Student: A tryptophan stands out among the glutamates and threonines on one strand of this exonuclease domain-containing protein from Mycobacteriaceae, and a nanobody is modelled against it.

The target is: MPFAVIDFETTGLVPERSDRVVEVGIVLTDDAGCIEHEWTTLVNPHRDIGATHIHGIPAGDILDAPDFAGISDYLLEMLSGRVLVAHNAPFDMRFLHRELQLARYELLSRRTGC

The starting nanobody is: QVKLQQSGGGLVQPGGSLRLSCAASESLVANNEMGWYRQAPGNQRELVATISPERGDNYADSVKGRFTISRDNAKNTVYLQMNNLEPGDTAVYYCNLIIRYGRGNYDEYWGQGTQVTVSS

Structure prediction before any mutation:
Amino acid sequence: MPFAVIDFETTGLVPERSDRVVEVGIVLTDDAGCIEHEWTTLVNPHRDIGATHIHGIPAGDILDAPDFAGISDYLLEMLSGRVLVAHNAPFDMRFLHRELQLARYELLSRRTGC
Amino acid sequence: QVKLQQSGGGLVQPGGSLRLSCAASESLVANNEMGWYRQAPGNQRELVATISPERGDNYADSVKGRFTISRDNAKNTVYLQMNNLEPGDTAVYYCNLIIRYGRGNYDEYWGQGTQVTVSS
């Protein structure tokens, strides 16, 4: 079974309160664990990112990045049919679920505004 | 799907030459950054050479003057010509393609790896 390794950079530790993803990294491997494809993107959380020097990411770069809703379809496509692996699974999965929830609400709102 | 298919490795004596090839499954070689990396057992993967439309070719110090990266856009293929090979060049060589969509937003693809062994 091929793998997808996921890792998030975030504004903090608690997605349920207000912390957001600011960078997504995905590594896709074959069944033997050999890397075939990597994808990296910054994510605009549409909020003050506070301590940008801790992340090493200039605030201007984040403001120019797509939001999570904008990358969510590509992200889900990349994860499809793979065993999902995370560096810190409880942490990364909490942020993944929260961001997908927010993205689904945002995408639905855009369609009804037509 | 983007796939990178490598060929051309093998066993050679010190001072010998090899040419590695990496064919992309789509017409991506002309407009994107491509490169070669290598990994010896127990070491991290290290950059060997890159080629891009904007910056031309670049080389790691350890291979300058001995290795040449080139491309054939019609064949959608990148090459690494390796001359005057040394035992320290023994590694698995990986072809790499980077597609950049914006600052901090990119896809990176890897070939399957090609063993190069330099031994007397």

Tutor: That is Trp39. The binder's CDR3 runs alongside, pairing backbones with the target's Glu38, Thr40 and Leu42, while framework Trp110 pairs with Glu36. Numbering is sequential along each chain; in this discussion, residues above 100 are the binder's and the rest the target's. All structures and binding effects are computed, not measured, and reflect how a structure prediction model judges the interface.

Student: What does Y106T+D107L do?

Tutor: Computed binding drops sharply, and the model cannot place the mutant reliably. In the baseline, our best design so far, Tyr106 rests on Thr40, and Asp107 hydrogen-bonds to His37 and Tyr74. Leucine's side chain cannot make those bonds, but either edit could be responsible.

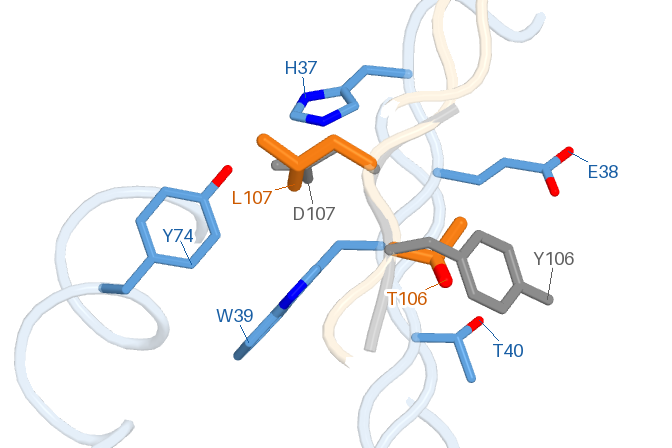
Y106T+D107L overlaid on the baseline pose near His37, Thr40 and Tyr74, with old side chains gray, new ones orange and target residues blue. The close-ups each come from a single predicted structure, whose polar contacts are dashed; the discussion ignores those that don't recur across predictions.

Student: And D107I+Y109M?

Tutor: The calculation strongly disfavors it, again without a dependable pose. Isoleucine removes the aspartate's hydrogen-bonding group, and methionine replaces the ring lying against His37.

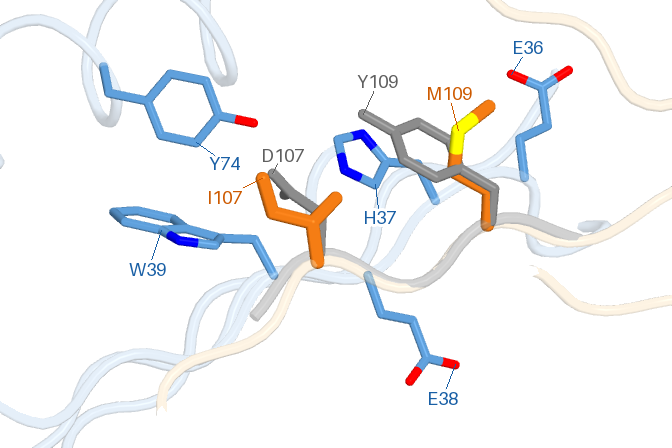
D107I+Y109M overlaid on the baseline pose near His37, Trp39 and Tyr74.

Student: What about N105H+Y109N?

Tutor: It is predicted to be very harmful. Asn105 hydrogen-bonds to Trp39 and touches Thr41, while Tyr109 covers His37. The mutant's placement is too uncertain to say which loss matters.

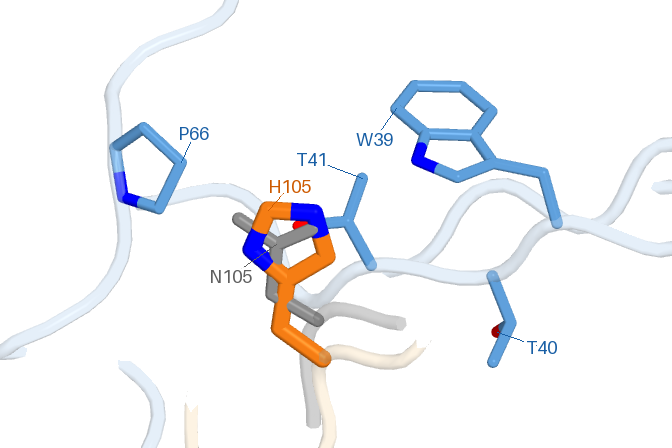
N105H beside Trp39, Thr41 and Pro66.

Student: How does R103P+E108Q fare?

Tutor: Computed binding goes up, and this becomes the baseline. Proline gives up arginine's salt bridge to Asp61 but still touches that residue. Glutamine keeps the backbone bond to Glu38 while removing a negative charge beside it. Relieved repulsion is a plausible reason, though proline may also help by stiffening the loop.

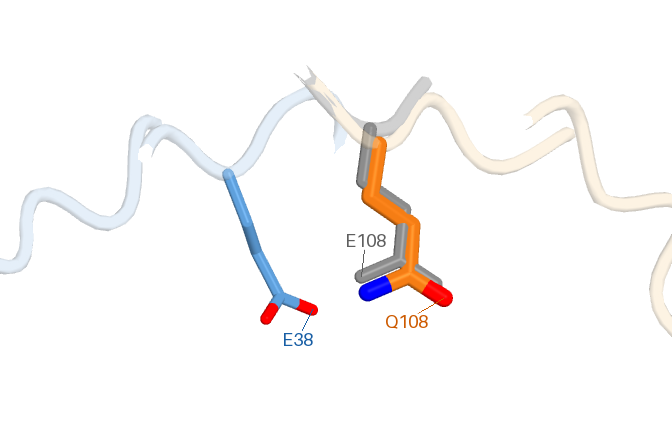
E108Q beside Glu38.

Student: From there, G104L+Y109S?

Tutor: The calculation disfavors it. Leucine keeps the backbone bond to Leu42 and adds packing there. Serine hydrogen-bonds to His37, as Tyr109 does in this baseline, but no longer lies against it. That lost packing may outweigh the gain, and Trp110 also loses a hydrogen bond to Glu38.

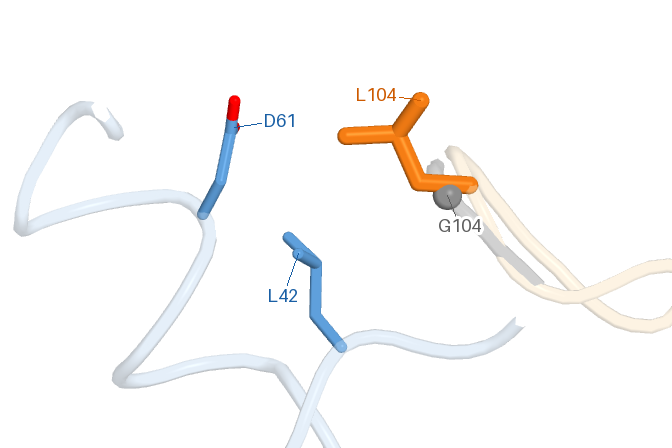
G104L beside Leu42 and Asp61.

Student: What happens with D107G+Y109Q?

Tutor: Computed binding goes down. Gln109 retains the His37 contacts and reaches Glu36's backbone. Glycine, however, gives up the bonds to His37 and Tyr74 and only grazes Trp39, making it the likelier culprit.

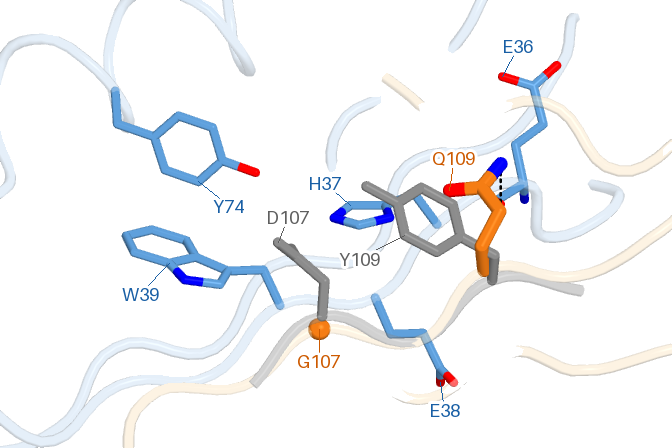
D107G+Y109Q near Glu36, His37, Trp39 and Tyr74.

Student: And G104A+N105Y?

Tutor: That pair is predicted to be severely harmful, with no trustworthy pose. Both edits add bulk where Gly104 pairs with Leu42 and Asn105 meets Thr41, but there are no reliable new contacts to interpret.

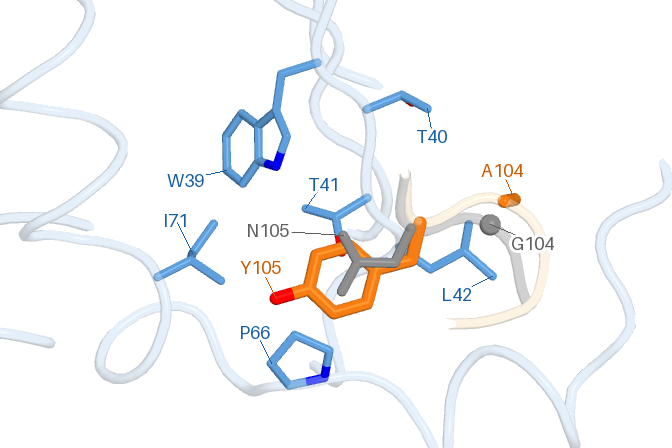
G104A+N105Y near Thr41, Leu42 and Pro66.

Student: What about N105Y alone?

Tutor: Computed binding falls, though less steeply, suggesting that alanine adds to the pair's damage. Tyrosine keeps the Thr41 contact and reaches Pro66, while Gln108 gains a hydrogen bond to Glu38 and Trp110 loses one. These contacts don't clearly explain the drop.

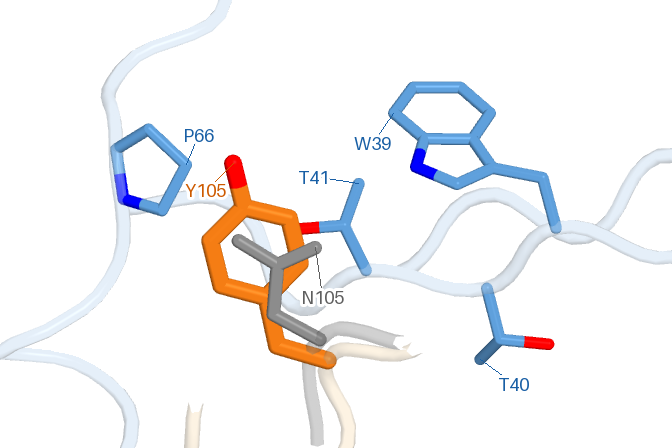
N105Y beside Thr41 and Pro66.

Student: How about G104N+Q108K?

Tutor: The calculation favors this mutant, so both edits enter the baseline. Asn104 nestles against Leu42 and extends the backbone bonding to Thr41. Lys108 keeps its backbone bond and now lies along Glu38. A positive side chain should suit this acidic stretch, although no salt bridge appears and neither edit is tested alone.

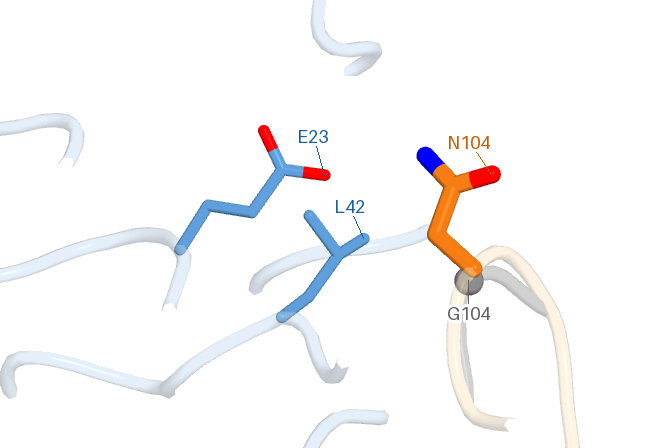
G104N near Glu23 and Leu42.

Student: Then P103R+D107A?

Tutor: Computed binding plunges, and the pose becomes unreliable. Arginine returns to the position near Asp61, while alanine removes the group bonding to His37 and Tyr74. The starting design holds a pose with Arg103, so I suspect the alanine.

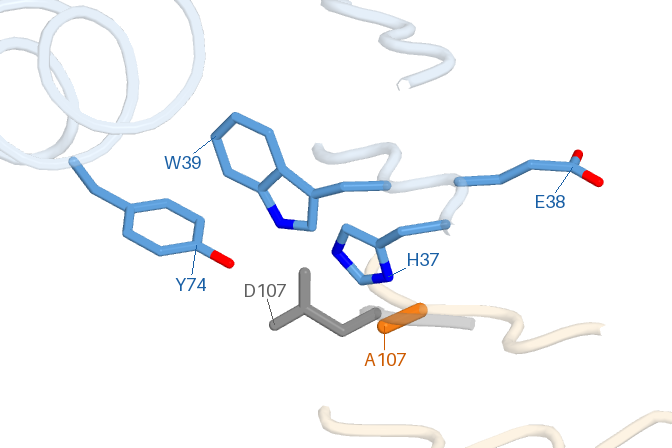
D107A near His37, Trp39 and Tyr74.

Student: Does Y106T+D107L behave differently on this baseline?

Tutor: No, it is still predicted to be very harmful, with no credible placement. The edits carried forward apparently cannot make up for replacing both the ring on Thr40 and the aspartate between His37 and Tyr74.

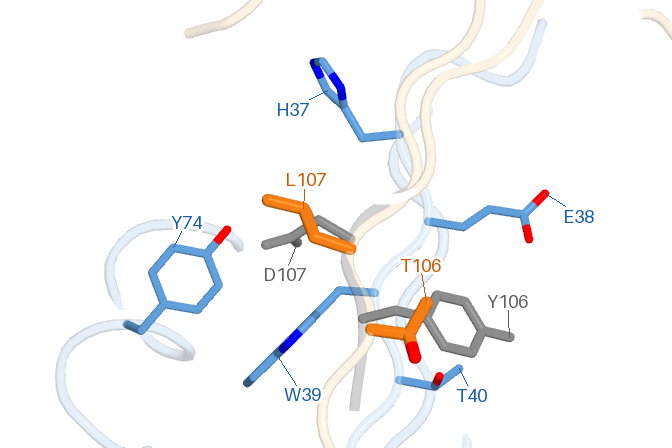
Y106T+D107L near His37, Thr40 and Tyr74.

Student: What does N105M do?

Tutor: It is predicted to be helpful and joins the baseline. Asparagine packs only against Thr41, whereas methionine also reaches Leu42 and Ala65, and Tyr106 gains another hydrogen bond to Thr40. This single edit earns the credit, probably because a long, flexible, nonpolar chain fits that patch.

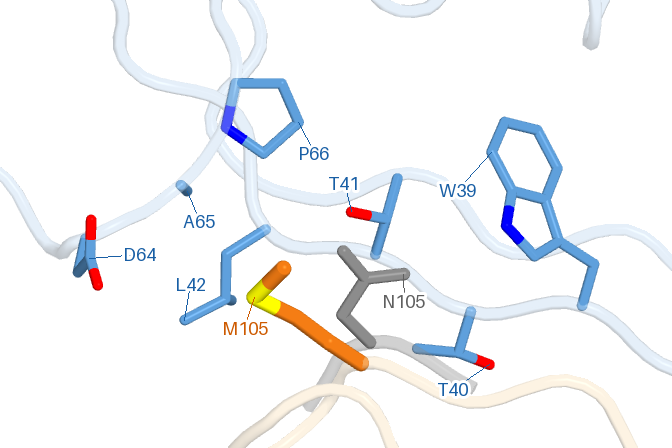
N105M among Thr41, Leu42 and Ala65.

Student: And M105I+Y106K?

Tutor: Computed binding goes down a long way. Isoleucine stays on Thr41 but trades Leu42 and Ala65 for Trp39 and Pro66. Lysine preserves the backbone pairing with Thr40 while losing tyrosine's packing and additional hydrogen bond, so backbone pairing alone seems insufficient.

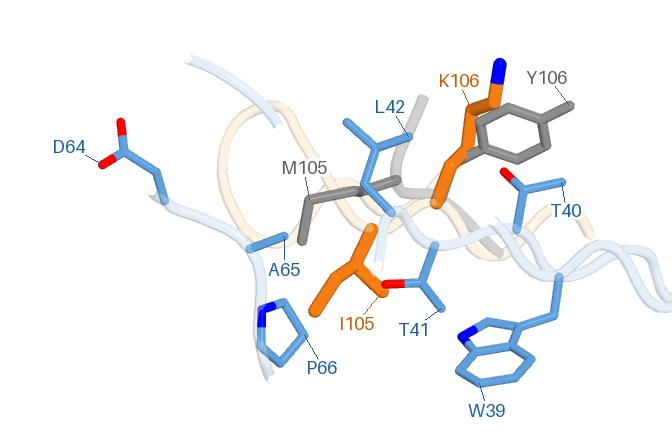
M105I+Y106K near Trp39, Thr40, Thr41 and Pro66.

Student: What about P103V+M105L?

Tutor: The calculation heavily disfavors it. Valine touches Asp61, whereas proline now merely brushes Leu42. But Leu105 reaches only Thr41, and Tyr106 loses its additional bond to Thr40. Hydrophobicity may not replace methionine's reach, though losing proline could also count.

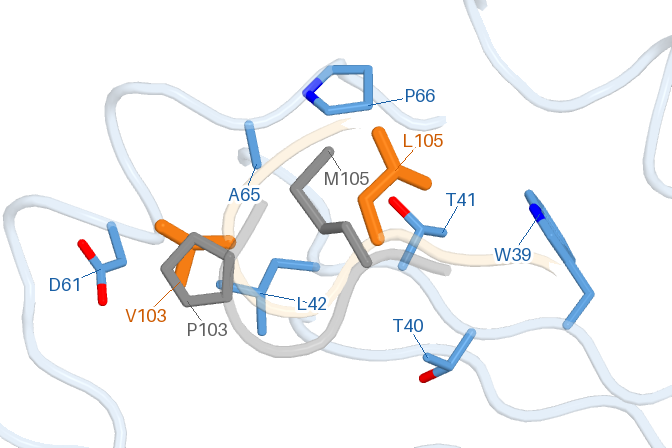
P103V+M105L near Thr41, Leu42, Asp61 and Ala65.

Student: How does N104G+M105I come out?

Tutor: It is predicted to be harmful. Glycine restores a backbone bond to Leu42, which Asn104 lacks in this baseline, and isoleucine keeps Thr41 and Ala65. Neither packs against Leu42 any longer, which may explain the decline.

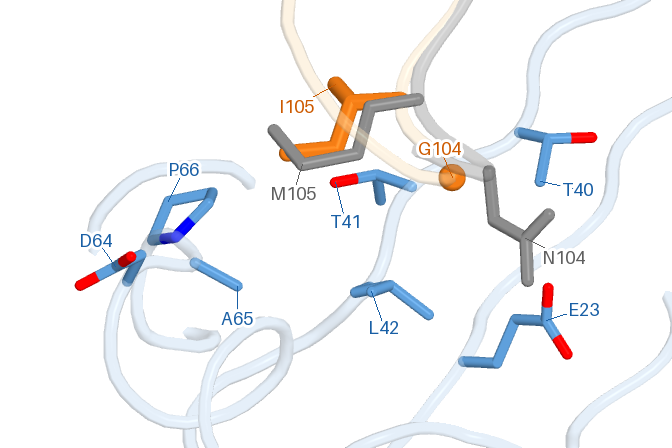
N104G+M105I near Thr41, Leu42 and Ala65.

Student: And M105R+D107G?

Tutor: Computed binding falls steeply. Arginine keeps only Thr41 from methionine's patch, and glycine drops the bonds to His37 and Tyr74. Both losses probably contribute.

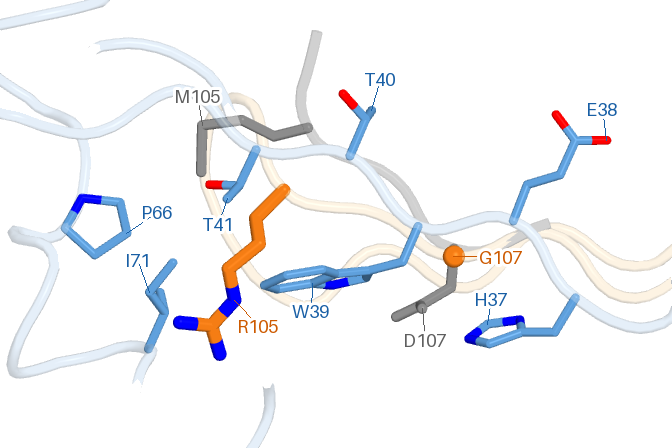
M105R+D107G near His37, Trp39 and Thr41.

Student: What does Y109Q do by itself?

Tutor: It is predicted to be harmless, but brings no clear gain, so tyrosine stays. Glutamine still lies against His37 and adds a hydrogen bond to Glu36's backbone. A ring seems optional here, which supports blaming glycine in D107G+Y109Q, although that mutant has a different baseline.

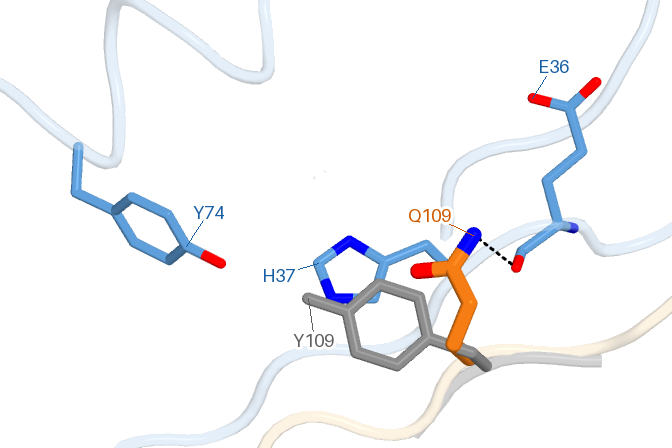
Y109Q near Glu36, His37 and Tyr74.

Student: What about Y106L+K108N?

Tutor: It is strongly disfavored by the calculation. Asn108 gives up the positive charge but adds a hydrogen bond to Glu38, while Leu106 retains only the backbone bond to Thr40. Met105 also slips off Leu42 and Ala65, and Trp110 off Ile35, so the disturbance seems to spread along the strand.

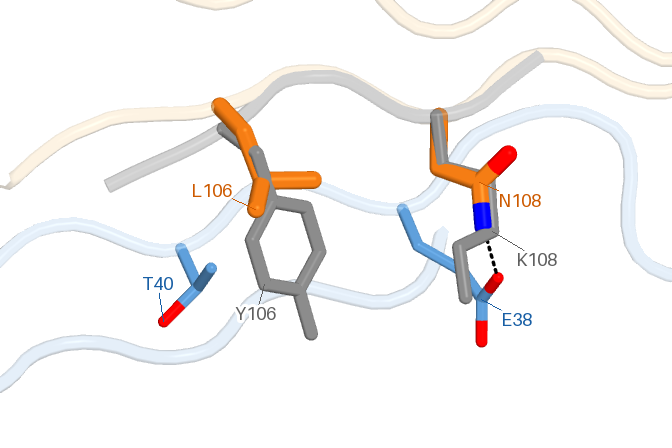
Y106L+K108N beside Glu38 and Thr40.

Student: Which design is best overall?

Tutor: The one carrying R103P+G104N+N105M+E108K relative to the start. Its predicted binding is far better, although the modelled interface is only moderately confident.

Its sequence is: QVKLQQSGGGLVQPGGSLRLSCAASESLVANNEMGWYRQAPGNQRELVATISPERGDNYADSVKGRFTISRDNAKNTVYLQMNNLEPGDTAVYYCNLIIRYGPNMYDKYWGQGTQVTVSS

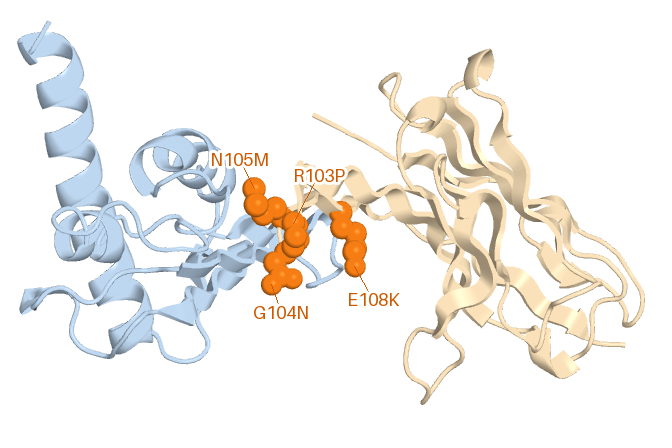
The final complex, with the target pale blue, the binder pale orange and side chains differing from the start as orange spheres.

Student: So what does this target want from a binder?

Tutor: The predictions favor a strand pairing with the target's Glu36, Glu38 and Thr40 through binder positions 110, 108 and 106. Along it, they favor a long, unbranched, nonpolar side chain at 105 spanning Thr41, Leu42 and Ala65, tyrosine at 106 over Thr40, and aspartate at 107 bonding to His37 and Tyr74. Every mutant replacing Tyr106 or Asp107 does worse, though each carries a second edit.

Position 109 accepts tyrosine or glutamine against His37, and Trp110, never varied, rests on Ile35 and Glu36. Pro103, Asn104 against Leu42, and a neutral or positive residue at 108 are supported only through paired edits. The predictions argue against negative charge beside Glu38, small or hydrophobic replacements at 107, and rings, branched chains or arginine at 105.